The surface this antibody Fv covered on its target, the bacterial phosphocarrier protein HPr, was a largely hydrophobic helical patch with polar residues along its edge. The binding described here was predicted by computer, as were the structures, and none of it came from an assay.

Target sequence: MSQIRIKLNETADVREFVKAAEKCDFDVDICYGSAMVDAKSILGIISLGLAKILTVQCHGENKDFVREISKFAVA

Starting design: VH: EVQLVESGGGVVQPGGSLRLSCAVSGFTFSSYAMHWVRQAPGKGLDWVSLISANGNDKYYADSVKGRFTISRDSSKNSLYLQMNSLRTEDTALYYCAKGLLEGLPYPLYIFDIWGQGTMVTVSS VL: DIQMTQSPSSLSASVGDRVTITCRASQSGGGIINWYQQKPGKAPKLLIYVDFLLQSGVPSRFSGSGSGTDFTLTISSLQPEDFATYYCQQSNGLPPTFGPGTKVDIK

A model of the two together, with the target as the first chain:
Amino acid sequence: MSQIRIKLNETADVREFVKAAEKCDFDVDICYGSAMVDAKSILGIISLGLAKILTVQCHGENKDFVREISKFAVA
Amino acid sequence: EVQLVESGGGVVQPGGSLRLSCAVSGFTFSSYAMHWVRQAPGKGLDWVSLISANGNDKYYADSVKGRFTISRDSSKNSLYLQMNSLRTEDTALYYCAKGLLEGLPYPLYIFDIWGQGTMVTVSS
Amino acid sequence: DIQMTQSPSSLSASVGDRVTITCRASQSGGGIINWYQQKPGKAPKLLIYVDFLLQSGVPSRFSGSGSGTDFTLTISSLQPEDFATYYCQQSNGLPPTFGPGTKVDIK
């Protein structure tokens, strides 16, 4: 399980992120504190809040996904 | 089938009081925040108040603070708005509205189901 | 409070026309906009939420877009049942606030 920290500043970023996550054939989760939502759910991610540092948890490997979302990554 | 049915509207003089009710069916009432939204004749939409799912948090538009009280009774599947010290500018069709989201950490105010409204007329 | 404006206030269009309605928030910072349709004598109906998500049962000719302070509702091919007043509403600030409405009439 790999973990990536991201920040999504507006709903368009969320839409782009979800589009990338939907290409994965495994589950992807997003966490903020104790809250966990499906990374393939736009409404779920929005409910965590925009402009927050979120943790992406992949239940598999997809190097194209990691590359596509790297634009949202934070250190 | 989700239904929201408002009642309790009427004609009152300025300074009078009315209590609005909203009967709810077709969903788990206790899981959702509820709202009142009003519309003066020929005018746009004006948010009035909300109450949280558990009933502990209540918020009001500045124009109604101190005069209106929102409440809910889960045993009766009912939402209420007690309106005191009514003014002519409170004249409107009052809608009961359901919030879309269950208790999420980021508050989003989305009104997915509306009642048909109950008319309140405040005139001399 | 976040004030919402809409443009135009009214428009006339024919069946089959592409209709664009715009909504502007008074403050930037990740506004999250819902769109409602209201026909005379009826309650508002949610069409679009979270800027672009289509509510269940709403035809795909309705779409939403925008970012920052500027948001758009588009009807790709106007149908007879679409003549109504359309409201935008910012959903992430308290109090929630509505735009003044855009009336779409038959030409």
């Amino acid at each position: 399980m790999s973990q990536i920290r991201i920040k999504l500043n507006e709903t368009a970023d969320v839409r782009e992120f979800v589009k990338a996550a939907e290409k994965c054939d495994f589950d992807v989760d997003i966490c903020y504190g104790s809250a966990m939502v499906d990374a393939k759910s736009i409404l779920g991610i929005i409910s965590l809040g925009l402009a927050k540092i979120l943790t992406v948890q992949c239940h598999g490997e997809n190097k194209d996904f990691v590359r596509e979302i790297s634009k949202f990554a934070v250190a | 089938e989700v239904q929201l049915v408002e009642s309790g509207g009427g004609v009152v003089q300025p300074g009078g009081s009315l209590r609005l009710s909203c009967a709810v069916s077709g969903f788990t009432f206790s899981s959702y925040a509820m709202h009142w939204v009003r519309q003066a004749p020929g005018k746009g939409l004006d948010w009035v108040s909300l109450i949280s799912a558990n009933g502990n948090d209540k918020y009001y538009a500045d124009s109604v603070k101190g005069r209106f009280t929102i409440s809910r009774d889960s045993s009766k599947n009912s939402l209420y708005l007690q309106m005191n010290s009514l003014r002519t500018e409170d004249t409107a069709l009052y809608y009961c509205a359901k919030g879309l989201l269950e208790g999420l950490p980021y508050p989003l105010y989305i009104f997915d189901i509306w009642g048909q409204g109950t008319m309140v007329t405040v005139s001399s | 409070d976040i004030q919402m404006t809409q443009s135009p206030s009214s428009l006339s269009a024919s069946v089959g026309d592409r209709v664009t309605i715009t909504c502007r928030a008074s403050q930037s910072g990740g506004g999250i906009i819902n769109w409602y349709q209201q026909k005379p004598g009826k309650a508002p109906k949610l069409l679009i939420y979270v800027d672009f998500l289509l509510q269940s049962g709403v035809p795909s000719r309705f779409s939403g877009s925008g970012s920052g302070t500027d948001f758009t509702l588009t009807i790709s091919s106007l149908q007879p049942e679409d003549f109504a007043t359309y409201y935008c509403q910012q959903s992430n600030g308290l109090p929630p606030t509505f735009g003044p409405g855009t009336k779409v009439d038959i030409k």

Numbering runs sequentially along each chain, without an antibody numbering scheme. At the start, heavy-chain CDR-H3 lay across target Leu43, Ile46, Ser47 and Gly49. Light-chain CDR-L2 met target Thr11, Arg15, Ile42 and Ile46, while CDR-L1 reached target Leu50.

## Variant 1

With heavy-chain Tyr106Phe/light-chain Asp51Tyr, the predicted complex was no different in tightness from the starting one. Tyr106 had made a backbone hydrogen bond with target Ser47 and rested on Gly49, whereas Phe only grazed Ser47. Tyr51 lost the aspartate's hydrogen bond to target Thr11, and light-chain Phe52 left that residue. New backbone hydrogen bonds from light-chain Gly30 and Gly31 to Thr11 may have compensated.

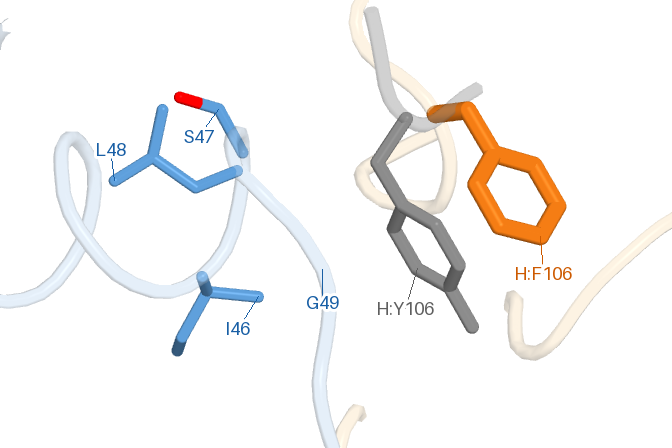
Heavy-chain Tyr106Phe near target Ser47 and Gly49, with the old side chain gray, the new one orange and target residues blue. Only one of the repeated predictions is pictured each time, with dashes for its possible hydrogen bonds; a bond that most other predictions lack is treated as absent in the text.

## Variant 2

The heavy-chain Leu100Phe variant was predicted to bind about as well as the starting design. Leu100 had no consistent contact, while Phe reached target Leu43, as did light-chain Leu53. The extra hydrophobic contact brought no evident benefit.

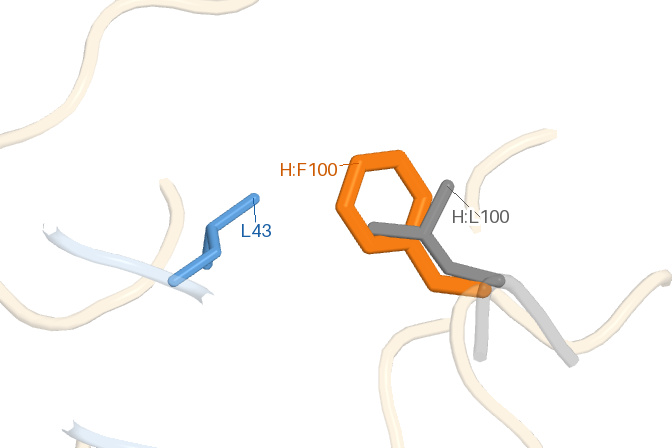
Heavy-chain Leu100Phe beside target Leu43.

## Variant 3

After light-chain Phe52Tyr, the binder was expected to hold the target more loosely. Phe52 had nestled against target Thr11, Arg15 and Ile42, and the variant could not be placed reliably. The added hydroxyl may have lacked room or a polar partner.

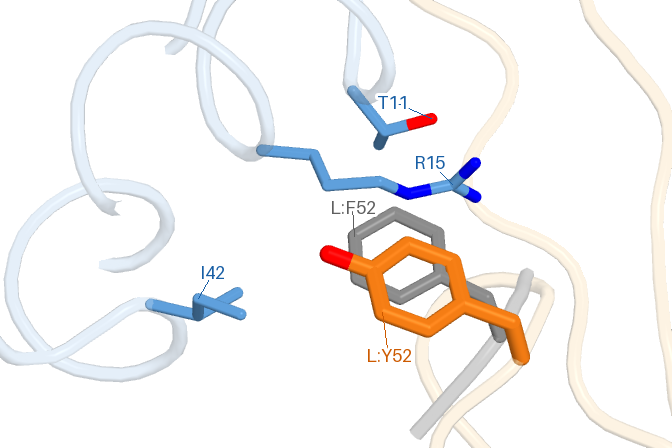
Light-chain Phe52Tyr with target Thr11, Arg15 and Ile42.

## Variant 4

Heavy-chain Leu104Ser/Leu108Trp was a step back in predicted binding. The leucines had covered target Ser47 and Ile46, respectively, and the new binding geometry was uncertain. Serine offers less nonpolar surface and tryptophan needs more space, so either could have been responsible.

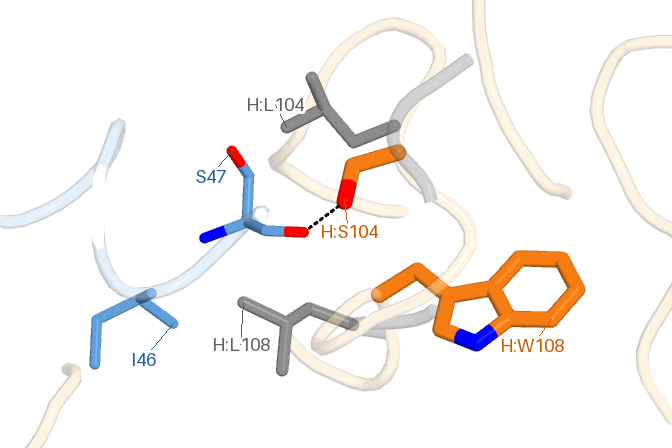
Heavy-chain Leu104Ser/Leu108Trp with target Ile46 and Ser47.

## Variant 5

The complex bearing heavy-chain Leu108Asp/light-chain Phe52Leu was modelled as looser than the starting one. No dependable structure emerged. A charge facing target Ile46 could be costly, as could removing the ring beside target Arg15 and Ile42, but the pair left these effects unseparated.

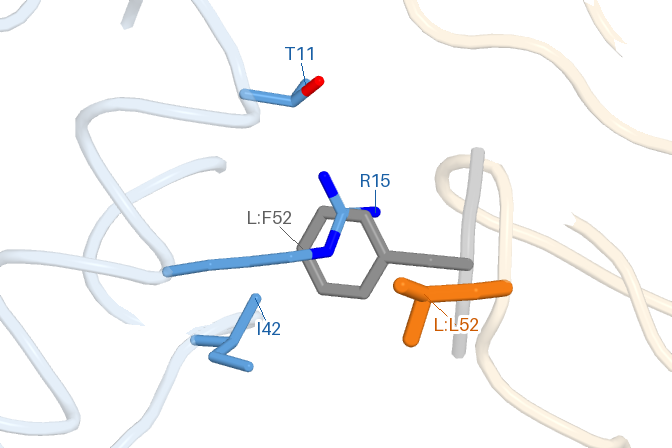
Light-chain Phe52Leu with target Thr11, Arg15 and Ile42.

## Variant 6

The heavy-chain Leu108Ile variant had about the same predicted affinity as the starting design. Isoleucine sat against target Ile46 just as leucine had, suggesting that a similarly sized aliphatic side chain could serve despite different branching.

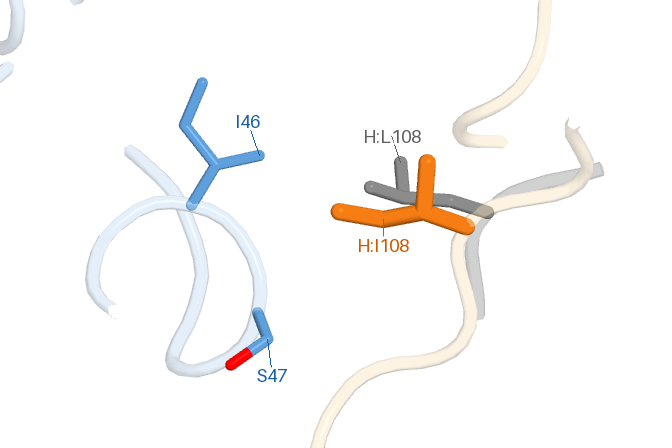
Heavy-chain Leu108Ile next to target Ile46 and Ser47.

## Variant 7

After light-chain Ile32Leu/Phe52Gly, the computed grip on the target weakened. Ile32 had touched target Leu50, but the variant's placement was too uncertain to follow that contact. Stripping away the Phe52 ring was a plausible cause, although Leu32 could have contributed. The starting design remained the best design so far.

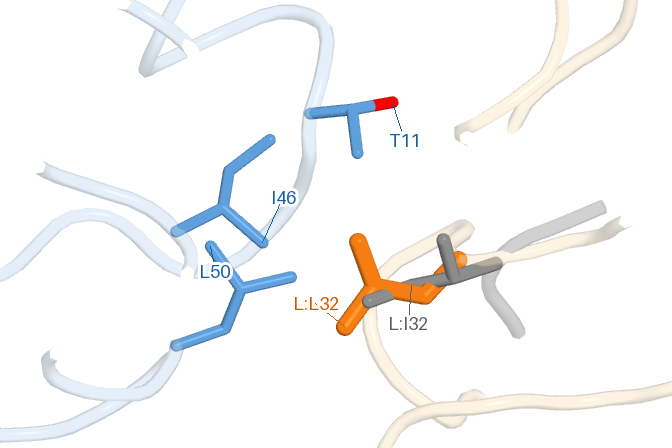
Light-chain Ile32Leu with target Thr11, Ile46 and Leu50.

## Variant 8

Heavy-chain Ala33Thr/Tyr106Arg improved on the starting design's predicted binding. Arg106 kept the backbone hydrogen bond with target Ser47 and lay against that residue instead of Gly49. Heavy-chain Pro105 gained contact with target Ala35 and Val37, on the neighboring strand. Position 33 made no lasting contact before or after, so resettling of CDR-H3 seemed the likelier explanation, though neither edit was tested alone. Both were carried forward.

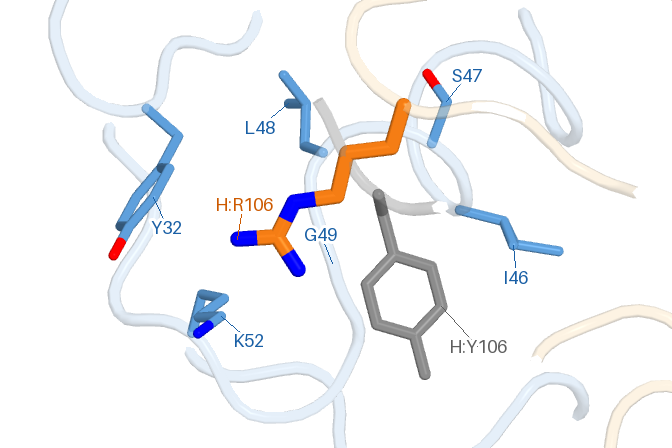
Heavy-chain Tyr106Arg with target Ser47, Leu48, Gly49 and Lys52.

## Variant 9

With heavy-chain Leu101Val, the predicted complex was tighter than with the best design so far. Leu101 had leaned on target Leu43, while the shorter valine had no consistent contact in this model. The contacts did not explain the gain. The edit was kept.

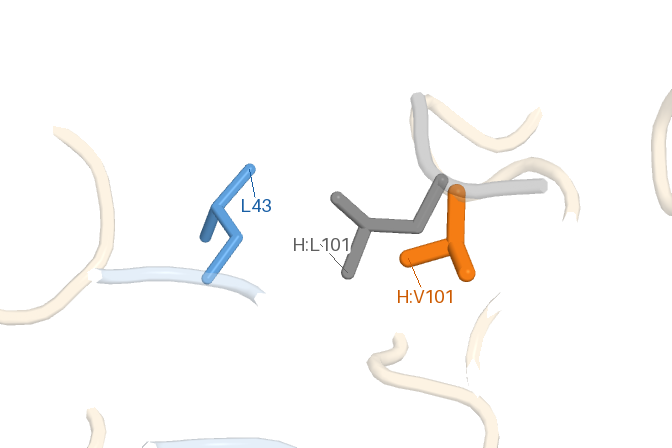
Heavy-chain Leu101Val near target Leu43.

## Variant 10

The light-chain Ile32Pro/Ser91Ala variant was predicted to bind far more avidly than the best design so far. Ile32 had by now been touching target Ile46 and Leu50, and proline retained only Ile46. Position 91 had no steady contact in either form. Light-chain Val50 shifted from target Thr11 to Leu43, and Phe52 regained target Ile42.

Proline restricts the backbone and alanine removes a hydroxyl, so either might have helped seat the light chain on the hydrophobic helix. Both edits were carried forward.

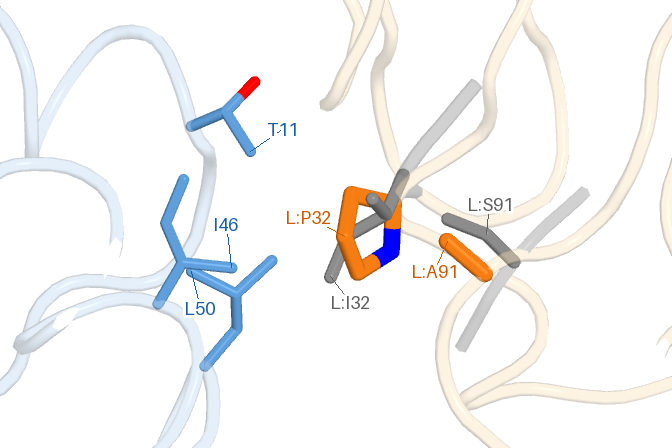
Light-chain Ile32Pro/Ser91Ala with target Thr11, Ile46 and Leu50.

## Variant 11

After heavy-chain Leu104Trp/light-chain Asp51Asn, the binder was expected to hold on far more loosely than the best design so far. Leu104 had spanned target Leu43 and Ser47, while tryptophan covered Gly44 and Ser47, giving up a good hydrophobic partner. Asn51 preserved the hydrogen bond to target Thr11, and light-chain Ser67 picked up target Glu10.

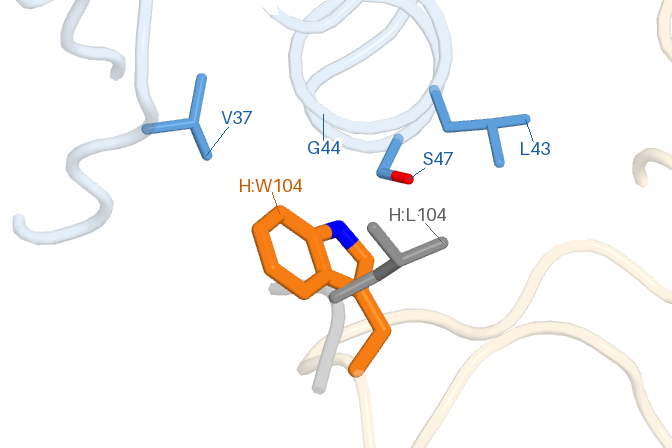
Heavy-chain Leu104Trp with target Leu43, Gly44 and Ser47.

## Variant 12

Light-chain Asp51Asn alone lowered predicted binding relative to the best design so far. The Thr11 hydrogen bond on the target again survived, and the Ser67 contact reappeared, so the contacts offered no clear cause. Perhaps the charged carboxylate was a better acceptor than the amide. The larger loss in variant 11 suggested that Trp104 had carried its own cost.

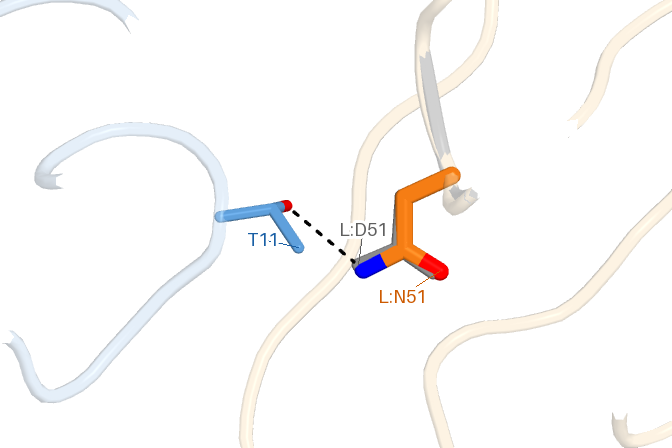
Light-chain Asp51Asn beside target Thr11.

## Variant 13

The complex bearing light-chain Asp51Pro/Phe52Leu was computed to be far looser than with the best design so far. Pro51 touched target Thr11 without hydrogen bonding. Leu52 traded target Ile42 for Ala12 and made a backbone hydrogen bond to Arg15. Light-chain Gly68 also lost its backbone hydrogen bond to target Glu10. The new contacts apparently could not replace the old.

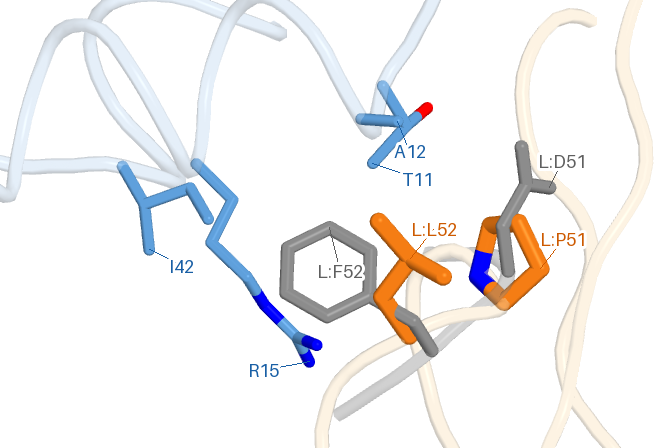
Light-chain Asp51Pro/Phe52Leu with target Thr11, Ala12, Arg15 and Ile42.

## Variant 14

The light-chain Tyr49Phe/Asp51Ser variant was predicted to bind much less avidly than the best design so far. Phe49 stayed on target Leu43 as tyrosine had. Ser51 touched target Thr11 but made no hydrogen bond, and light-chain Gly68 lost its bond to target Glu10 as Ser67 came into contact there. This pointed toward position 51, without clearing Phe49.

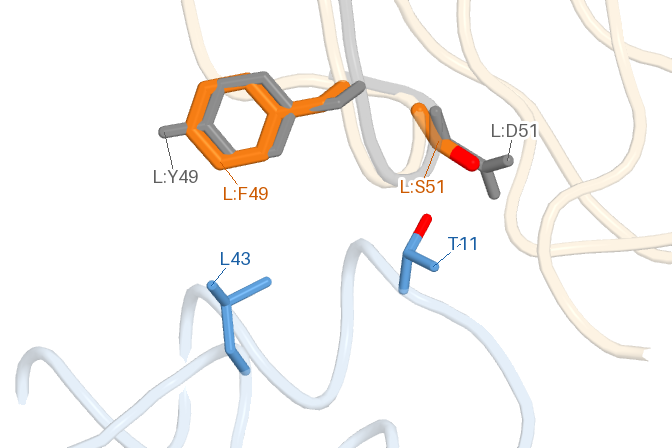
Light-chain Tyr49Phe/Asp51Ser with target Thr11 and Leu43.

## Variant 15

After light-chain Asp51Ser/Leu53Phe, the modelled hold was far weaker than that of the best design so far, with no trustworthy structure. Serine may again have failed to bond with target Thr11, and the bulkier ring may have fitted poorly where Leu53 had met target Ile42.

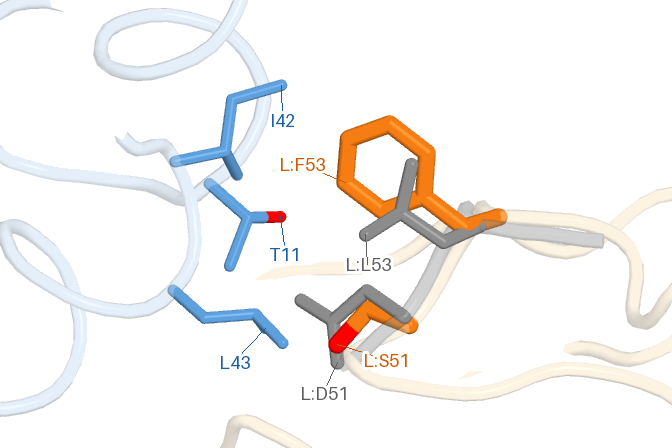
Light-chain Asp51Ser/Leu53Phe with target Thr11, Ile42 and Leu43.

## Variant 16

Heavy-chain Leu104Pro/light-chain Asp51Gly fell far behind the best design so far in predicted binding. Pro104 replaced leucine's packing on target Leu43 and Ser47 with a backbone hydrogen bond to Ser47, while Gly51 scarcely reached target Thr11. Heavy-chain Arg106 lost its hydrogen bond to the Ser47 backbone and approached target Lys52, a potentially repulsive pairing.

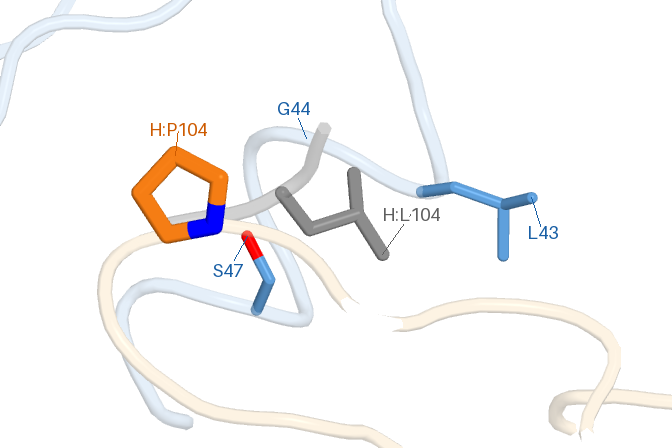
Heavy-chain Leu104Pro with target Leu43, Gly44 and Ser47.

## Variant 17

With light-chain Asp51Glu, the predicted complex was far looser than with the best design so far. Glutamate kept both the charge and the hydrogen bond to target Thr11, yet heavy-chain Leu104 came off target Leu43. The extra methylene may have shifted the whole binder, suggesting that reach mattered as well as charge.

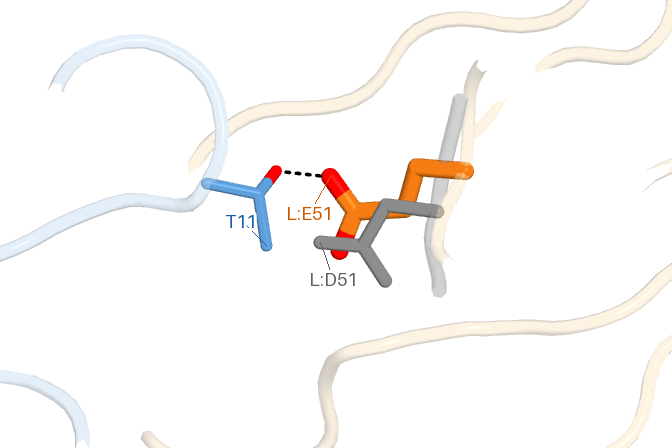
Light-chain Asp51Glu beside target Thr11.

## Variant 18

The heavy-chain Leu104Pro/Pro105Thr variant was expected to bind far less avidly than the best design so far. Pro104 touched target Ala35 and Ser47 but not Leu43. Thr105 exchanged proline's packing on target Ala35, Val37 and Leu48 for hydrogen bonds to the Ser47 and Leu48 backbone. Light-chain Pro32, Val50 and Phe52 lost target Ile46, Leu43 and Thr11, respectively, so reshaping CDR-H3 seemed to unsettle both chains.

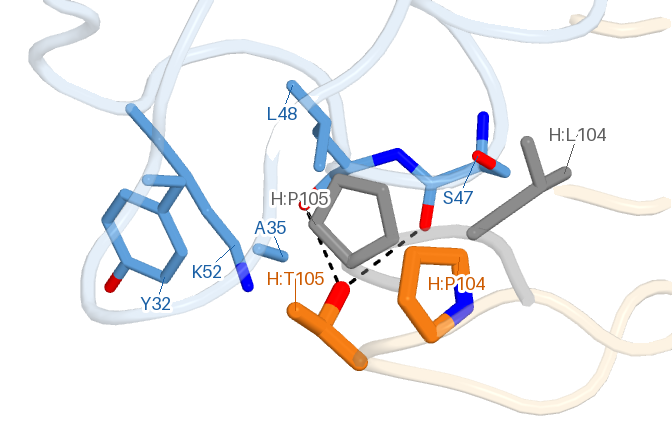
Heavy-chain Leu104Pro/Pro105Thr with target Ala35, Ser47 and Leu48, the old binder overlaid on the new pose.

## The resulting design

The best design overall was variant 10, combining heavy-chain Ala33Thr/Leu101Val/Tyr106Arg with light-chain Ile32Pro/Ser91Ala. It was predicted to bind far better than the start, with a confidently modelled interface in which Val101 did touch target Leu43.

Final design: VH: EVQLVESGGGVVQPGGSLRLSCAVSGFTFSSYTMHWVRQAPGKGLDWVSLISANGNDKYYADSVKGRFTISRDSSKNSLYLQMNSLRTEDTALYYCAKGLVEGLPRPLYIFDIWGQGTMVTVSS VL: DIQMTQSPSSLSASVGDRVTITCRASQSGGGPINWYQQKPGKAPKLLIYVDFLLQSGVPSRFSGSGSGTDFTLTISSLQPEDFATYYCQQANGLPPTFGPGTKVDIK

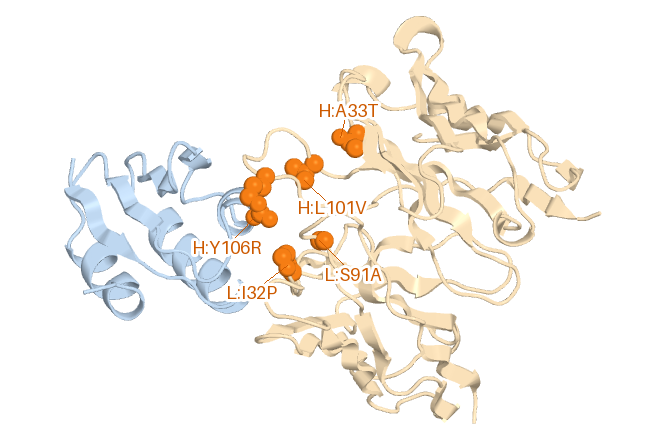
The whole final complex, with the target pale blue, the binder pale orange and side chains differing from the start as orange spheres.

## What this target wants

The predictions favored close nonpolar cover of target Ile42, Leu43 and Ile46. Heavy-chain Val101, Leu104 and Leu108 supplied it, along with light-chain Pro32, Tyr49, Val50 and Leu53. Heavy-chain Pro105 extended the cover to target Ala35, Val37 and Leu48, beside Arg106's hydrogen bond to the Ser47 backbone. Moderate aliphatic side chains suited heavy-chain 104 and 108, with isoleucine tolerated at 108.

At the polar edge, the predictions favored light-chain Phe52 against target Thr11, Arg15 and Ile42, and Asp51 hydrogen bonded to Thr11. Even Tyr at 52, or Asn or Glu at 51, weakened computed binding. Asp51 was replaced without loss only by tyrosine, in an early paired variant that gained other bonds to Thr11.

The predictions also argued against extra bulk at heavy-chain 104 and, on evidence from paired edits only, against bulk or charge at 108 and against trading CDR-H3's hydrophobic packing for hydrogen bonds.